A minibinder against the usher protein SafC

The starting design was an 84-residue minibinder that set a helix and several beta strands against SafC, a pilin outer membrane usher protein from Enterobacteriaceae.

Target sequence, possibly a single domain of the protein: MRVVPTEGAVVEAKFHTRIGARALMTLKREDGSAIPFGAQVIVNGQDGSADLVDTDSQVYLTGLADKGELTVKWGAQQCRVNYHLPAHKGIASLYQMSGLCR

Starting binder sequence: SKTINVTDKNGETFTITWKPSKDKLKLIKDFVKKTKESFKKKLKSKVLAFPRLDGNILTLFVFYKDKKGKDNDLEFSVSLDELN

Structure prediction before any mutation:
Amino acid sequence: MRVVPTEGAVVEAKFHTRIGARALMTLKREDGSAIPFGAQVIVNGQDGSADLVDTDSQVYLTGLADKGELTVKWGAQQCRVNYHLPAHKGIASLYQMSGLCR
Amino acid sequence: SKTINVTDKNGETFTITWKPSKDKLKLIKDFVKKTKESFKKKLKSKVLAFPRLDGNILTLFVFYKDKKGKDNDLEFSVSLDELN
């Protein structure tokens, strides 16, 4: 392996056992415009790492509380999402949800 | 172009080939796309891959069904310098 592969159980436990929920969130703006690939999503109250938005305006988030706030940034643009986790999970034991970014 | 191999916990190896770029966002976008393509080619099923960036370290979270049809996830990290 020329690039660091997935580490053993300790590394996976850190990423998979973070306190909080895992969600796949589709982000939308009020005006209907798309949030572009690479927009940085920061869960307020977490560390400084940023999850990046995919080409389908989706982002994978970990360590979510039942409700919270996200900050989404790209270029000179910024918006915020207030979310509540839905009642039950979707596929692969992930919450699947939308977030309105205003 | 550059190439790496990623091996999952079942011993399955995925070869990822991408184009270096001085444009960081283009580099990440291509690497995510090529990661999904490599997994899809070998597994012939839907694959999701999501990037996280922490400073100069890019982590990919990949969700796929293995050859036995079981849900699997894999995460691996690479420095942006290694991707170029």

All structures, and all verdicts on whether a swap strengthened, weakened or maintained binding, came from computation rather than measurement.

The binder's third strand ran along a target strand, with backbone hydrogen bonds from binder Pro51 to target Leu52 and from binder Leu53 to target Ala50. Binder Phe50, Phe61 and Phe63 gathered around target Tyr60, while Leu25, Ile28 and Lys29 of the binder's helix leaned on target Phe37. Salt bridges joined binder Lys36, Arg52 and Asp73 to target Asp54, Asp51 and Arg22, respectively. Each variant was made from the best design so far and compared with it.

The first variant combined D73S and E82D, and predicted binding was about the same. Serine at position 73, in the binder's fifth strand, gave up the salt bridge to target Arg22, while binder loop residue 82 made no lasting contact in either form. The bridge may have been worth little, as is common for ion pairs exposed to water, although neither swap was tested alone. The pair was not kept.

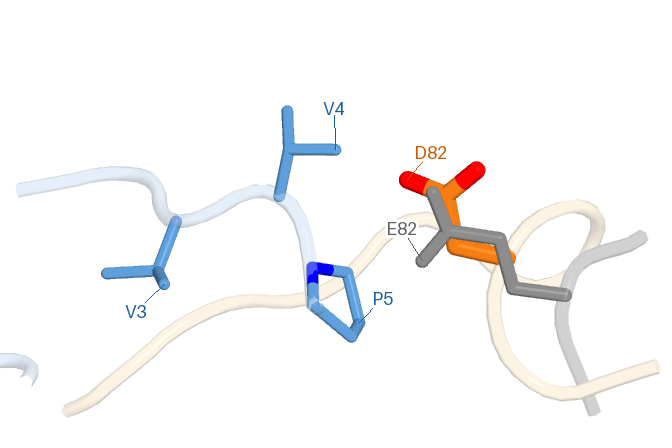
The E82D swap near target Val3, Val4 and Pro5, with the old side chain in gray, the new one in orange and target residues in blue. Only one of the repeated predictions is pictured each time, with dashes for its possible hydrogen bonds; the discussion ignores those that don't recur across predictions.

K36R, in the binder's helix, weakened predicted binding. Arginine formed a salt bridge with target Asp54 just as lysine had, but the binder shifted on the target. Charge alone was apparently not enough, and the larger guanidinium group may have needed a different geometry.

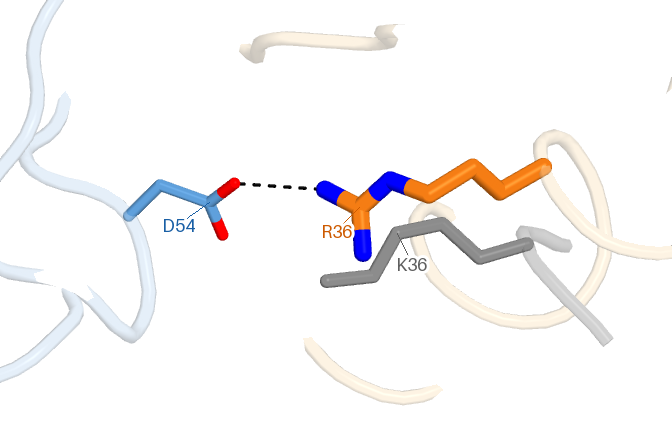
The K36R swap beside target Asp54.

With N5V, in the binder's first strand, the predicted effect was neutral. Asparagine had no stable contact there, and valine only grazed target Val11, probably burying too little surface to matter. The starting design remained the best so far.

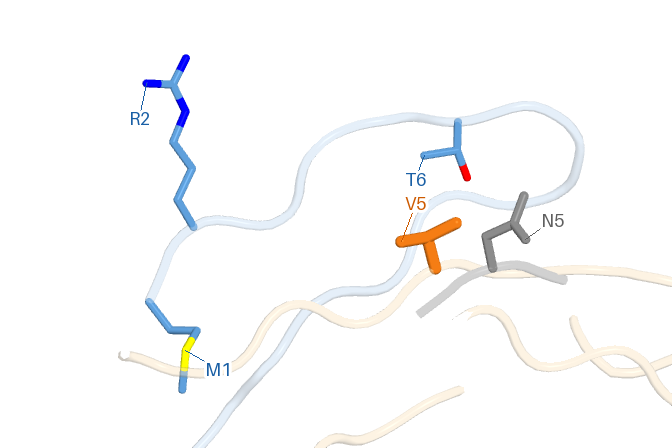
The N5V swap with target Met1, Arg2 and Thr6.

P51N, in the third strand, made predicted binding far weaker. Proline had rested against target Leu52 and hydrogen-bonded to its backbone, whereas the asparagine variant could not be placed reliably on the target. Asparagine can offer the same backbone carbonyl, so the loss suggested a role for the proline ring, which both restrains the chain and supplies nonpolar surface.

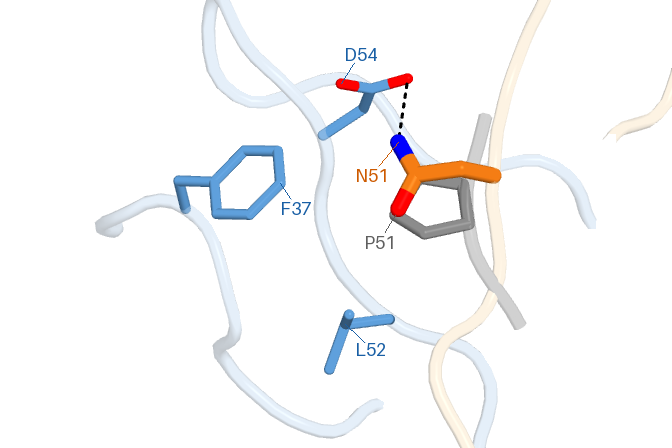
The P51N swap with target Phe37, Leu52 and Asp54.

N5H was expected neither to help nor to hurt. The previously unengaged position gained a hydrogen bond between its backbone and that of target Ala9. Such a bond replaces bonds to water and may bring little net gain, and the swap was not carried forward.

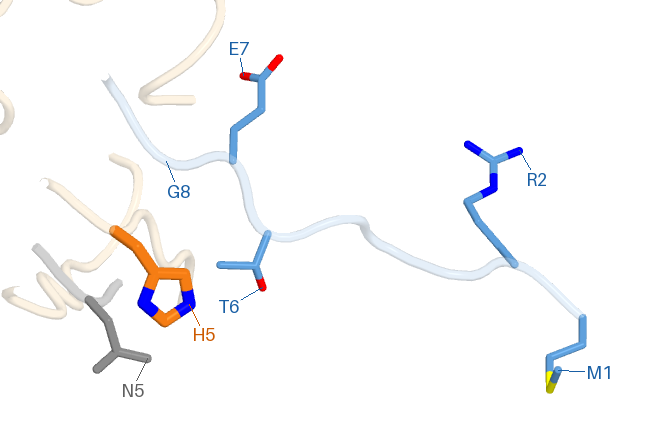
The N5H swap with target Met1, Arg2, Thr6, Glu7 and Gly8.

For K36Y, the predicted effect was strongly negative. The salt bridge from the binder's helix to target Asp54 disappeared, tyrosine found no steady partner, and the binder moved. Tyrosine fared worse than arginine had, plausibly because it removed the positive charge as well as changing the shape.

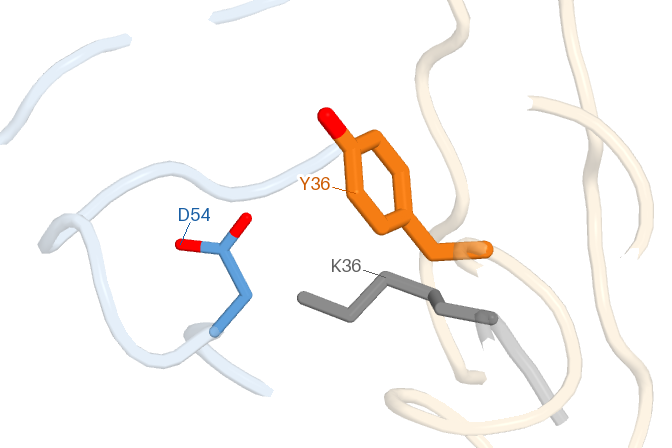
The K36Y swap beside target Asp54.

R52H, in the third strand, was expected to hurt. Arginine had lain against target Asp51, formed a salt bridge with it and hydrogen-bonded to target Thr62, despite the like charge of target Arg18 nearby. Histidine instead touched target Ala50 and hydrogen-bonded to its backbone and to target Asp51. A shorter, mostly neutral side chain seemed a poor substitute for arginine's reach and charge.

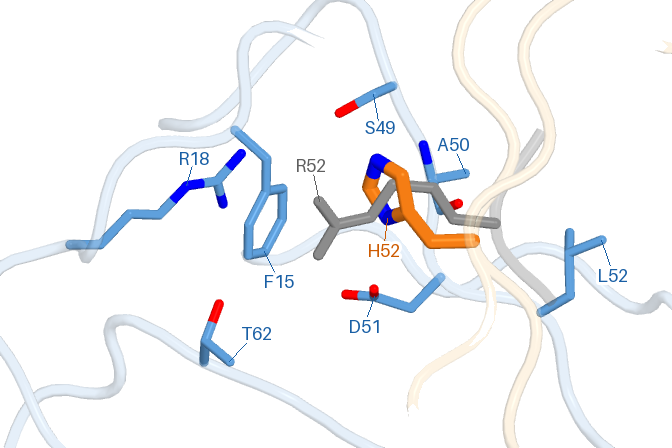
The R52H swap with target residues including Arg18, Ala50, Asp51 and Thr62.

The variant carrying V6F and K36H had weaker predicted binding. In the first strand, phenylalanine reached target Val3 and Pro5, which valine had not, while histidine in the helix lost the bridge to target Asp54. The binder shifted, bringing its Lys9, Leu74 and Glu82 against target Met1, Val3 and Ala9, respectively. The decline matched the other swaps of binder Lys36, though it could not be assigned to either change alone.

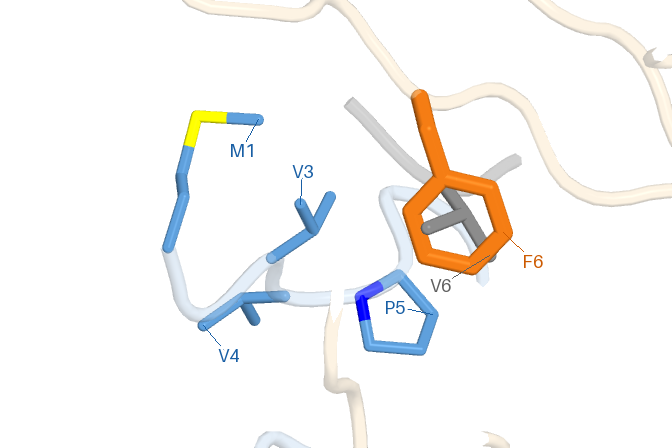
The V6F swap with target Met1, Val3, Val4 and Pro5.

K44G left predicted binding essentially unchanged and was not adopted. Neither lysine nor glycine at this binder loop position held a contact with the target, which probably explained why the side chain could be spared.

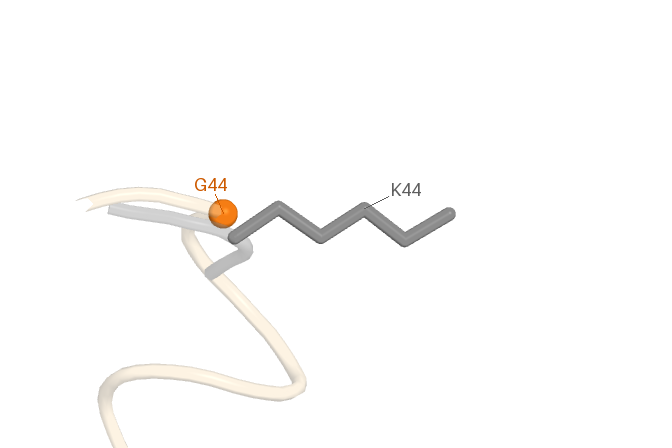
The K44G swap, with no target residue near enough to be drawn.

N5S likewise had a neutral predicted effect. Serine made a backbone hydrogen bond with target Val4 that asparagine had lacked, and binder Val6, Leu74 and Glu82 settled against target Val3, Met1 and Ala9, respectively. Valine, histidine and serine at binder position 5 had each found a different partner without benefit, suggesting that the target's N-terminal stretch offered no well-defined site. The starting design still stood.

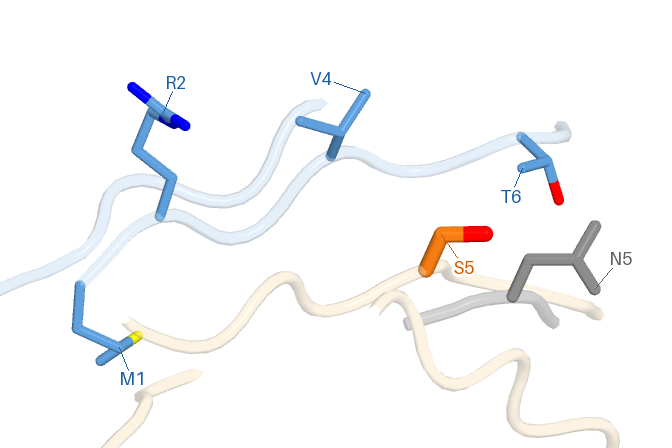
The N5S swap with target Met1, Arg2, Val4 and Thr6.

F50L, in the third strand, strengthened predicted binding and gave a new best design so far. Phenylalanine had contacted target Leu24, Asp54, Gln58 and Tyr60. Leucine stayed against target Leu24, Asp54 and Tyr60 as the binder adjusted its position. Since the side chain gained no partner, the likely cause was fit: a smaller, branched hydrophobic group may have seated more comfortably than a flat ring.

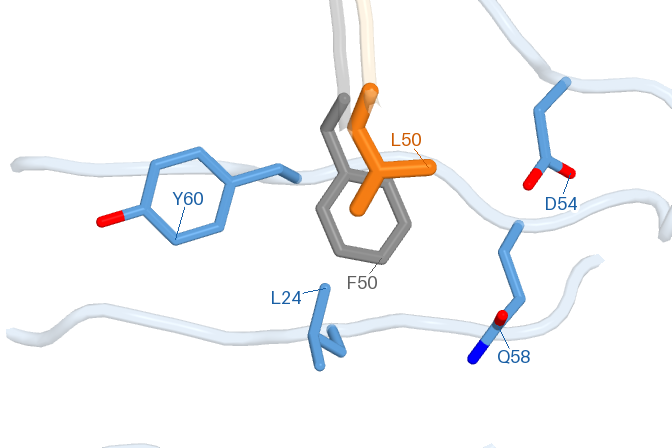
The F50L swap among target Leu24, Asp54, Gln58 and Tyr60.

I28F and L53H, made together on that design, were expected to hurt severely. In the helix, phenylalanine preserved isoleucine's contacts with target Phe37 and Leu52. In the third strand, histidine still touched target Leu52 but lost the backbone hydrogen bond to target Ala50. As the binder moved, its Arg52 no longer rested on target Asp51 and its Asp73 parted from target Arg22. New contacts from binder Ile4 and Asn5 to target Pro5, Thr6 and Glu7 did not compensate. Crowding around target Leu52 was a plausible cause, but either swap could have been responsible.

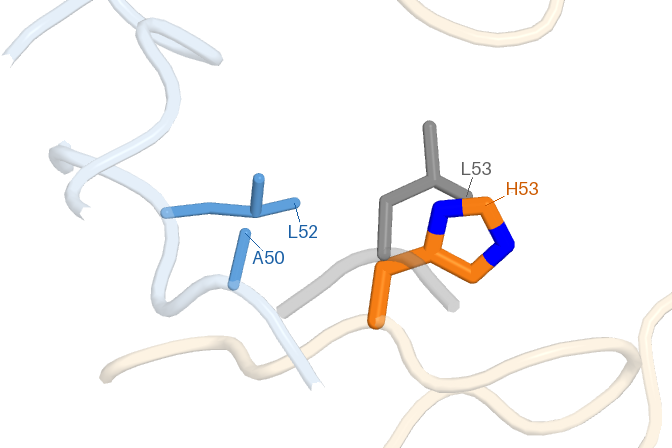
The L53H swap with target Ala50 and Leu52.

Predicted binding fell sharply with K29W. Lysine in the binder's helix had lain against target Phe37, presumably through its aliphatic stem, and with tryptophan no dependable arrangement of the complex emerged. The rigid indole may have been too bulky for a space that suited a slender, flexible chain.

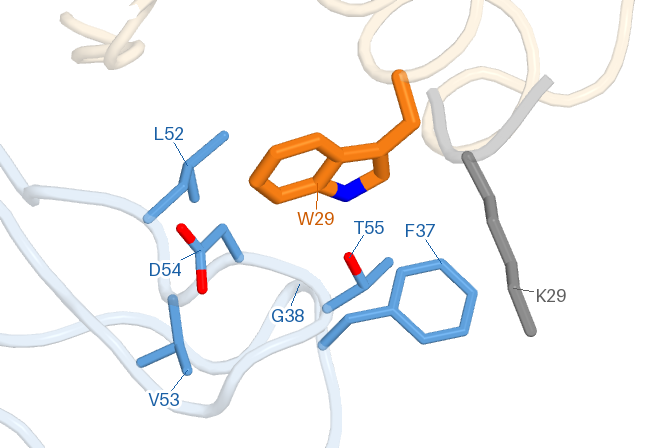
The K29W swap with target residues including Phe37, Gly38, Leu52 and Asp54.

L53F also had a large negative predicted effect. Leucine had combined a backbone bond to target Ala50 with packing against target Leu52, while phenylalanine left the binder's placement uncertain. Because this swap preserved hydrophobicity, it pointed to a limit on size or shape, consistent with the earlier variant that put a histidine ring here.

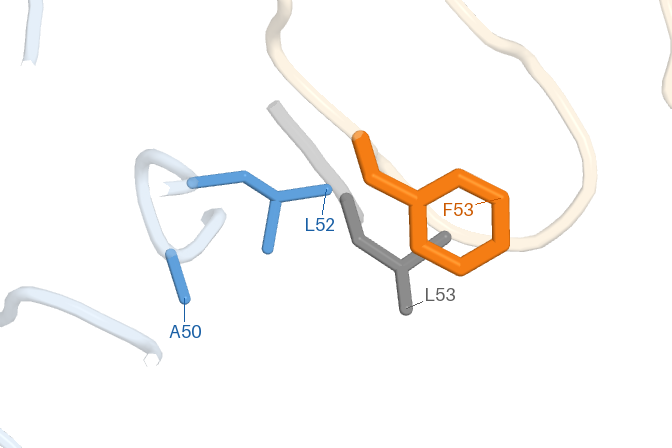
The L53F swap with target Ala50 and Leu52.

With L50S, predicted binding was much weaker. Serine touched target Tyr60 and hydrogen-bonded to its backbone, but leucine's contacts with target Leu24 and Asp54 were gone and the binder shifted. Taken with F50L, this suggested that the site needed filling by a nonpolar side chain of moderate size, and that a hydrogen bond was no replacement. Leucine stayed.

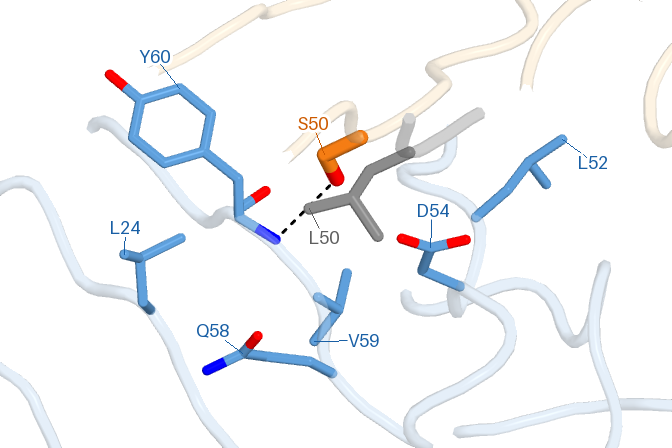
The L50S swap with target residues including Leu24, Asp54, Gln58 and Tyr60.

D71F, in the fifth strand, was expected to help, and it joined F50L in the best design so far. Aspartate had made no persistent contact, whereas phenylalanine lay against target Ile91 and Ala92. The ring probably extended the interface over a nonpolar patch that a carboxylate could not use.

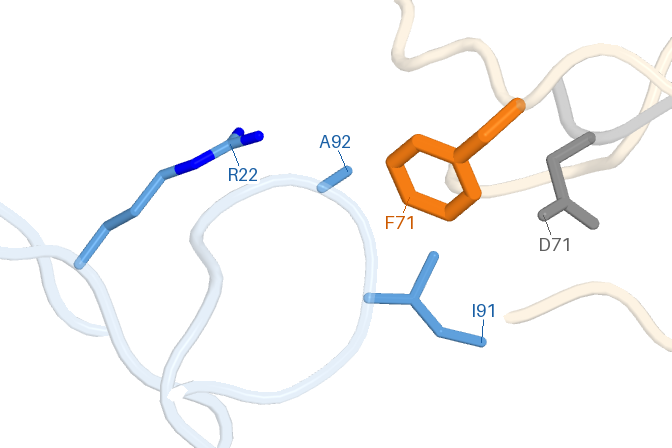
The D71F swap with target Arg22, Ile91 and Ala92.

S1V, at the binder's N-terminus, had a negative predicted effect and was dropped. Neither serine nor valine engaged the target steadily, so the contacts did not explain the result.

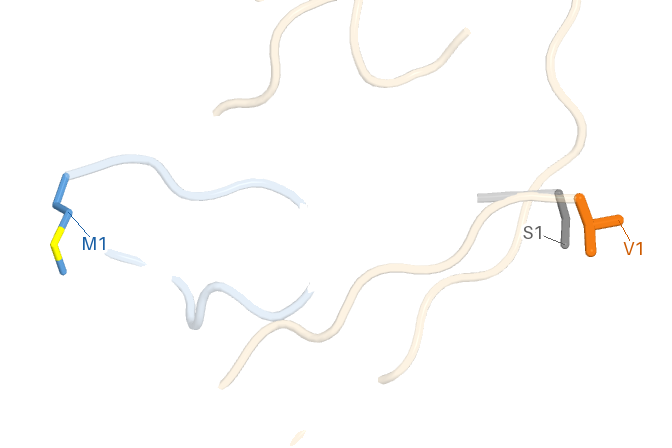
The S1V swap near target Met1.

K65I and D73E together gave stronger predicted binding, and both were carried forward. Binder position 65, in the fourth strand, had no stable target contact before or after. Glutamate at binder position 73 kept the salt bridge to target Arg22, and the binder repositioned. The longer acid may have reached its partner more easily, or the beta-branched isoleucine may have steadied its strand, but their contributions could not be separated.

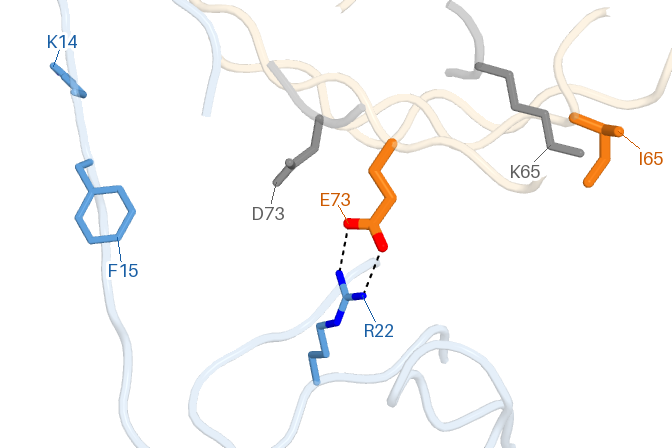
The D73E and K65I swaps with target Lys14, Phe15 and Arg22.

T3K with F76M made no appreciable difference to predicted binding, and the pair was not kept. Where the old residues had lacked steady contacts, lysine in the first strand brushed target Glu7 and methionine in the fifth met target Val11, with a shift of the binder. Once more, added contact near the target's N-terminus seemed to count for little.

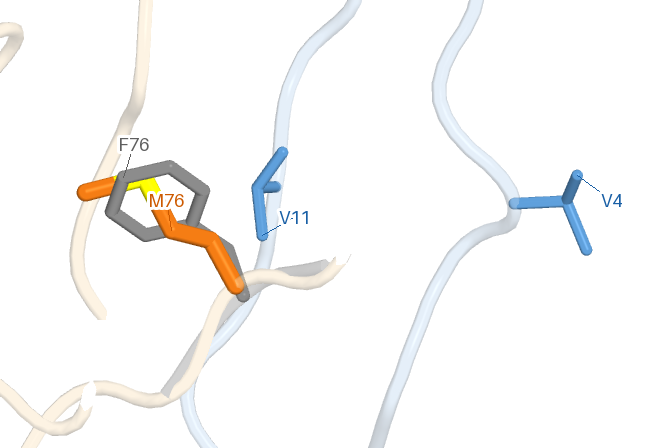
The F76M swap with target Val4 and Val11.

The best design overall carried F50L, K65I, D71F and D73E. Its predicted binding was far stronger than that of the starting design, and its interface was modelled with confidence.

Final binder sequence: SKTINVTDKNGETFTITWKPSKDKLKLIKDFVKKTKESFKKKLKSKVLALPRLDGNILTLFVFYIDKKGKFNELEFSVSLDELN

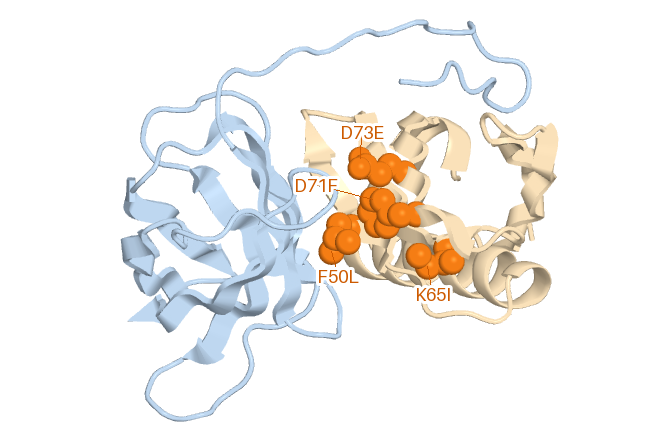
The whole final complex, with the target in pale blue, the binder in pale orange and the side chains changed by F50L, K65I, D71F and D73E as orange spheres.

Taken together, the predictions favored a binder whose third strand paired with the backbone of target Ala50 and Leu52. Along that binder strand they preferred a medium-sized aliphatic residue at position 50 against target Leu24 and Tyr60, proline at 51, a long cationic arginine at 52 for target Asp51 and Thr62, and leucine at 53. In the final model, binder Ile28, Lys29 and Val32 covered target Phe37, and binder Phe61 and Phe63, which were never varied, lay against target Tyr60. Lysine was the preferred residue among those tried at binder position 36, although its bridge to target Asp54 was not among the final contacts.

Beyond this core, the predictions favored phenylalanine at binder position 71 beside target Ala92, and binder Glu73 facing target Arg22 in combination with binder Ile65. They argued against replacing binder Pro51, putting large rings at binder positions 29, 36 or 53, or making binder position 50 small and polar, and they showed no reward for extra contacts along the target's N-terminal stretch.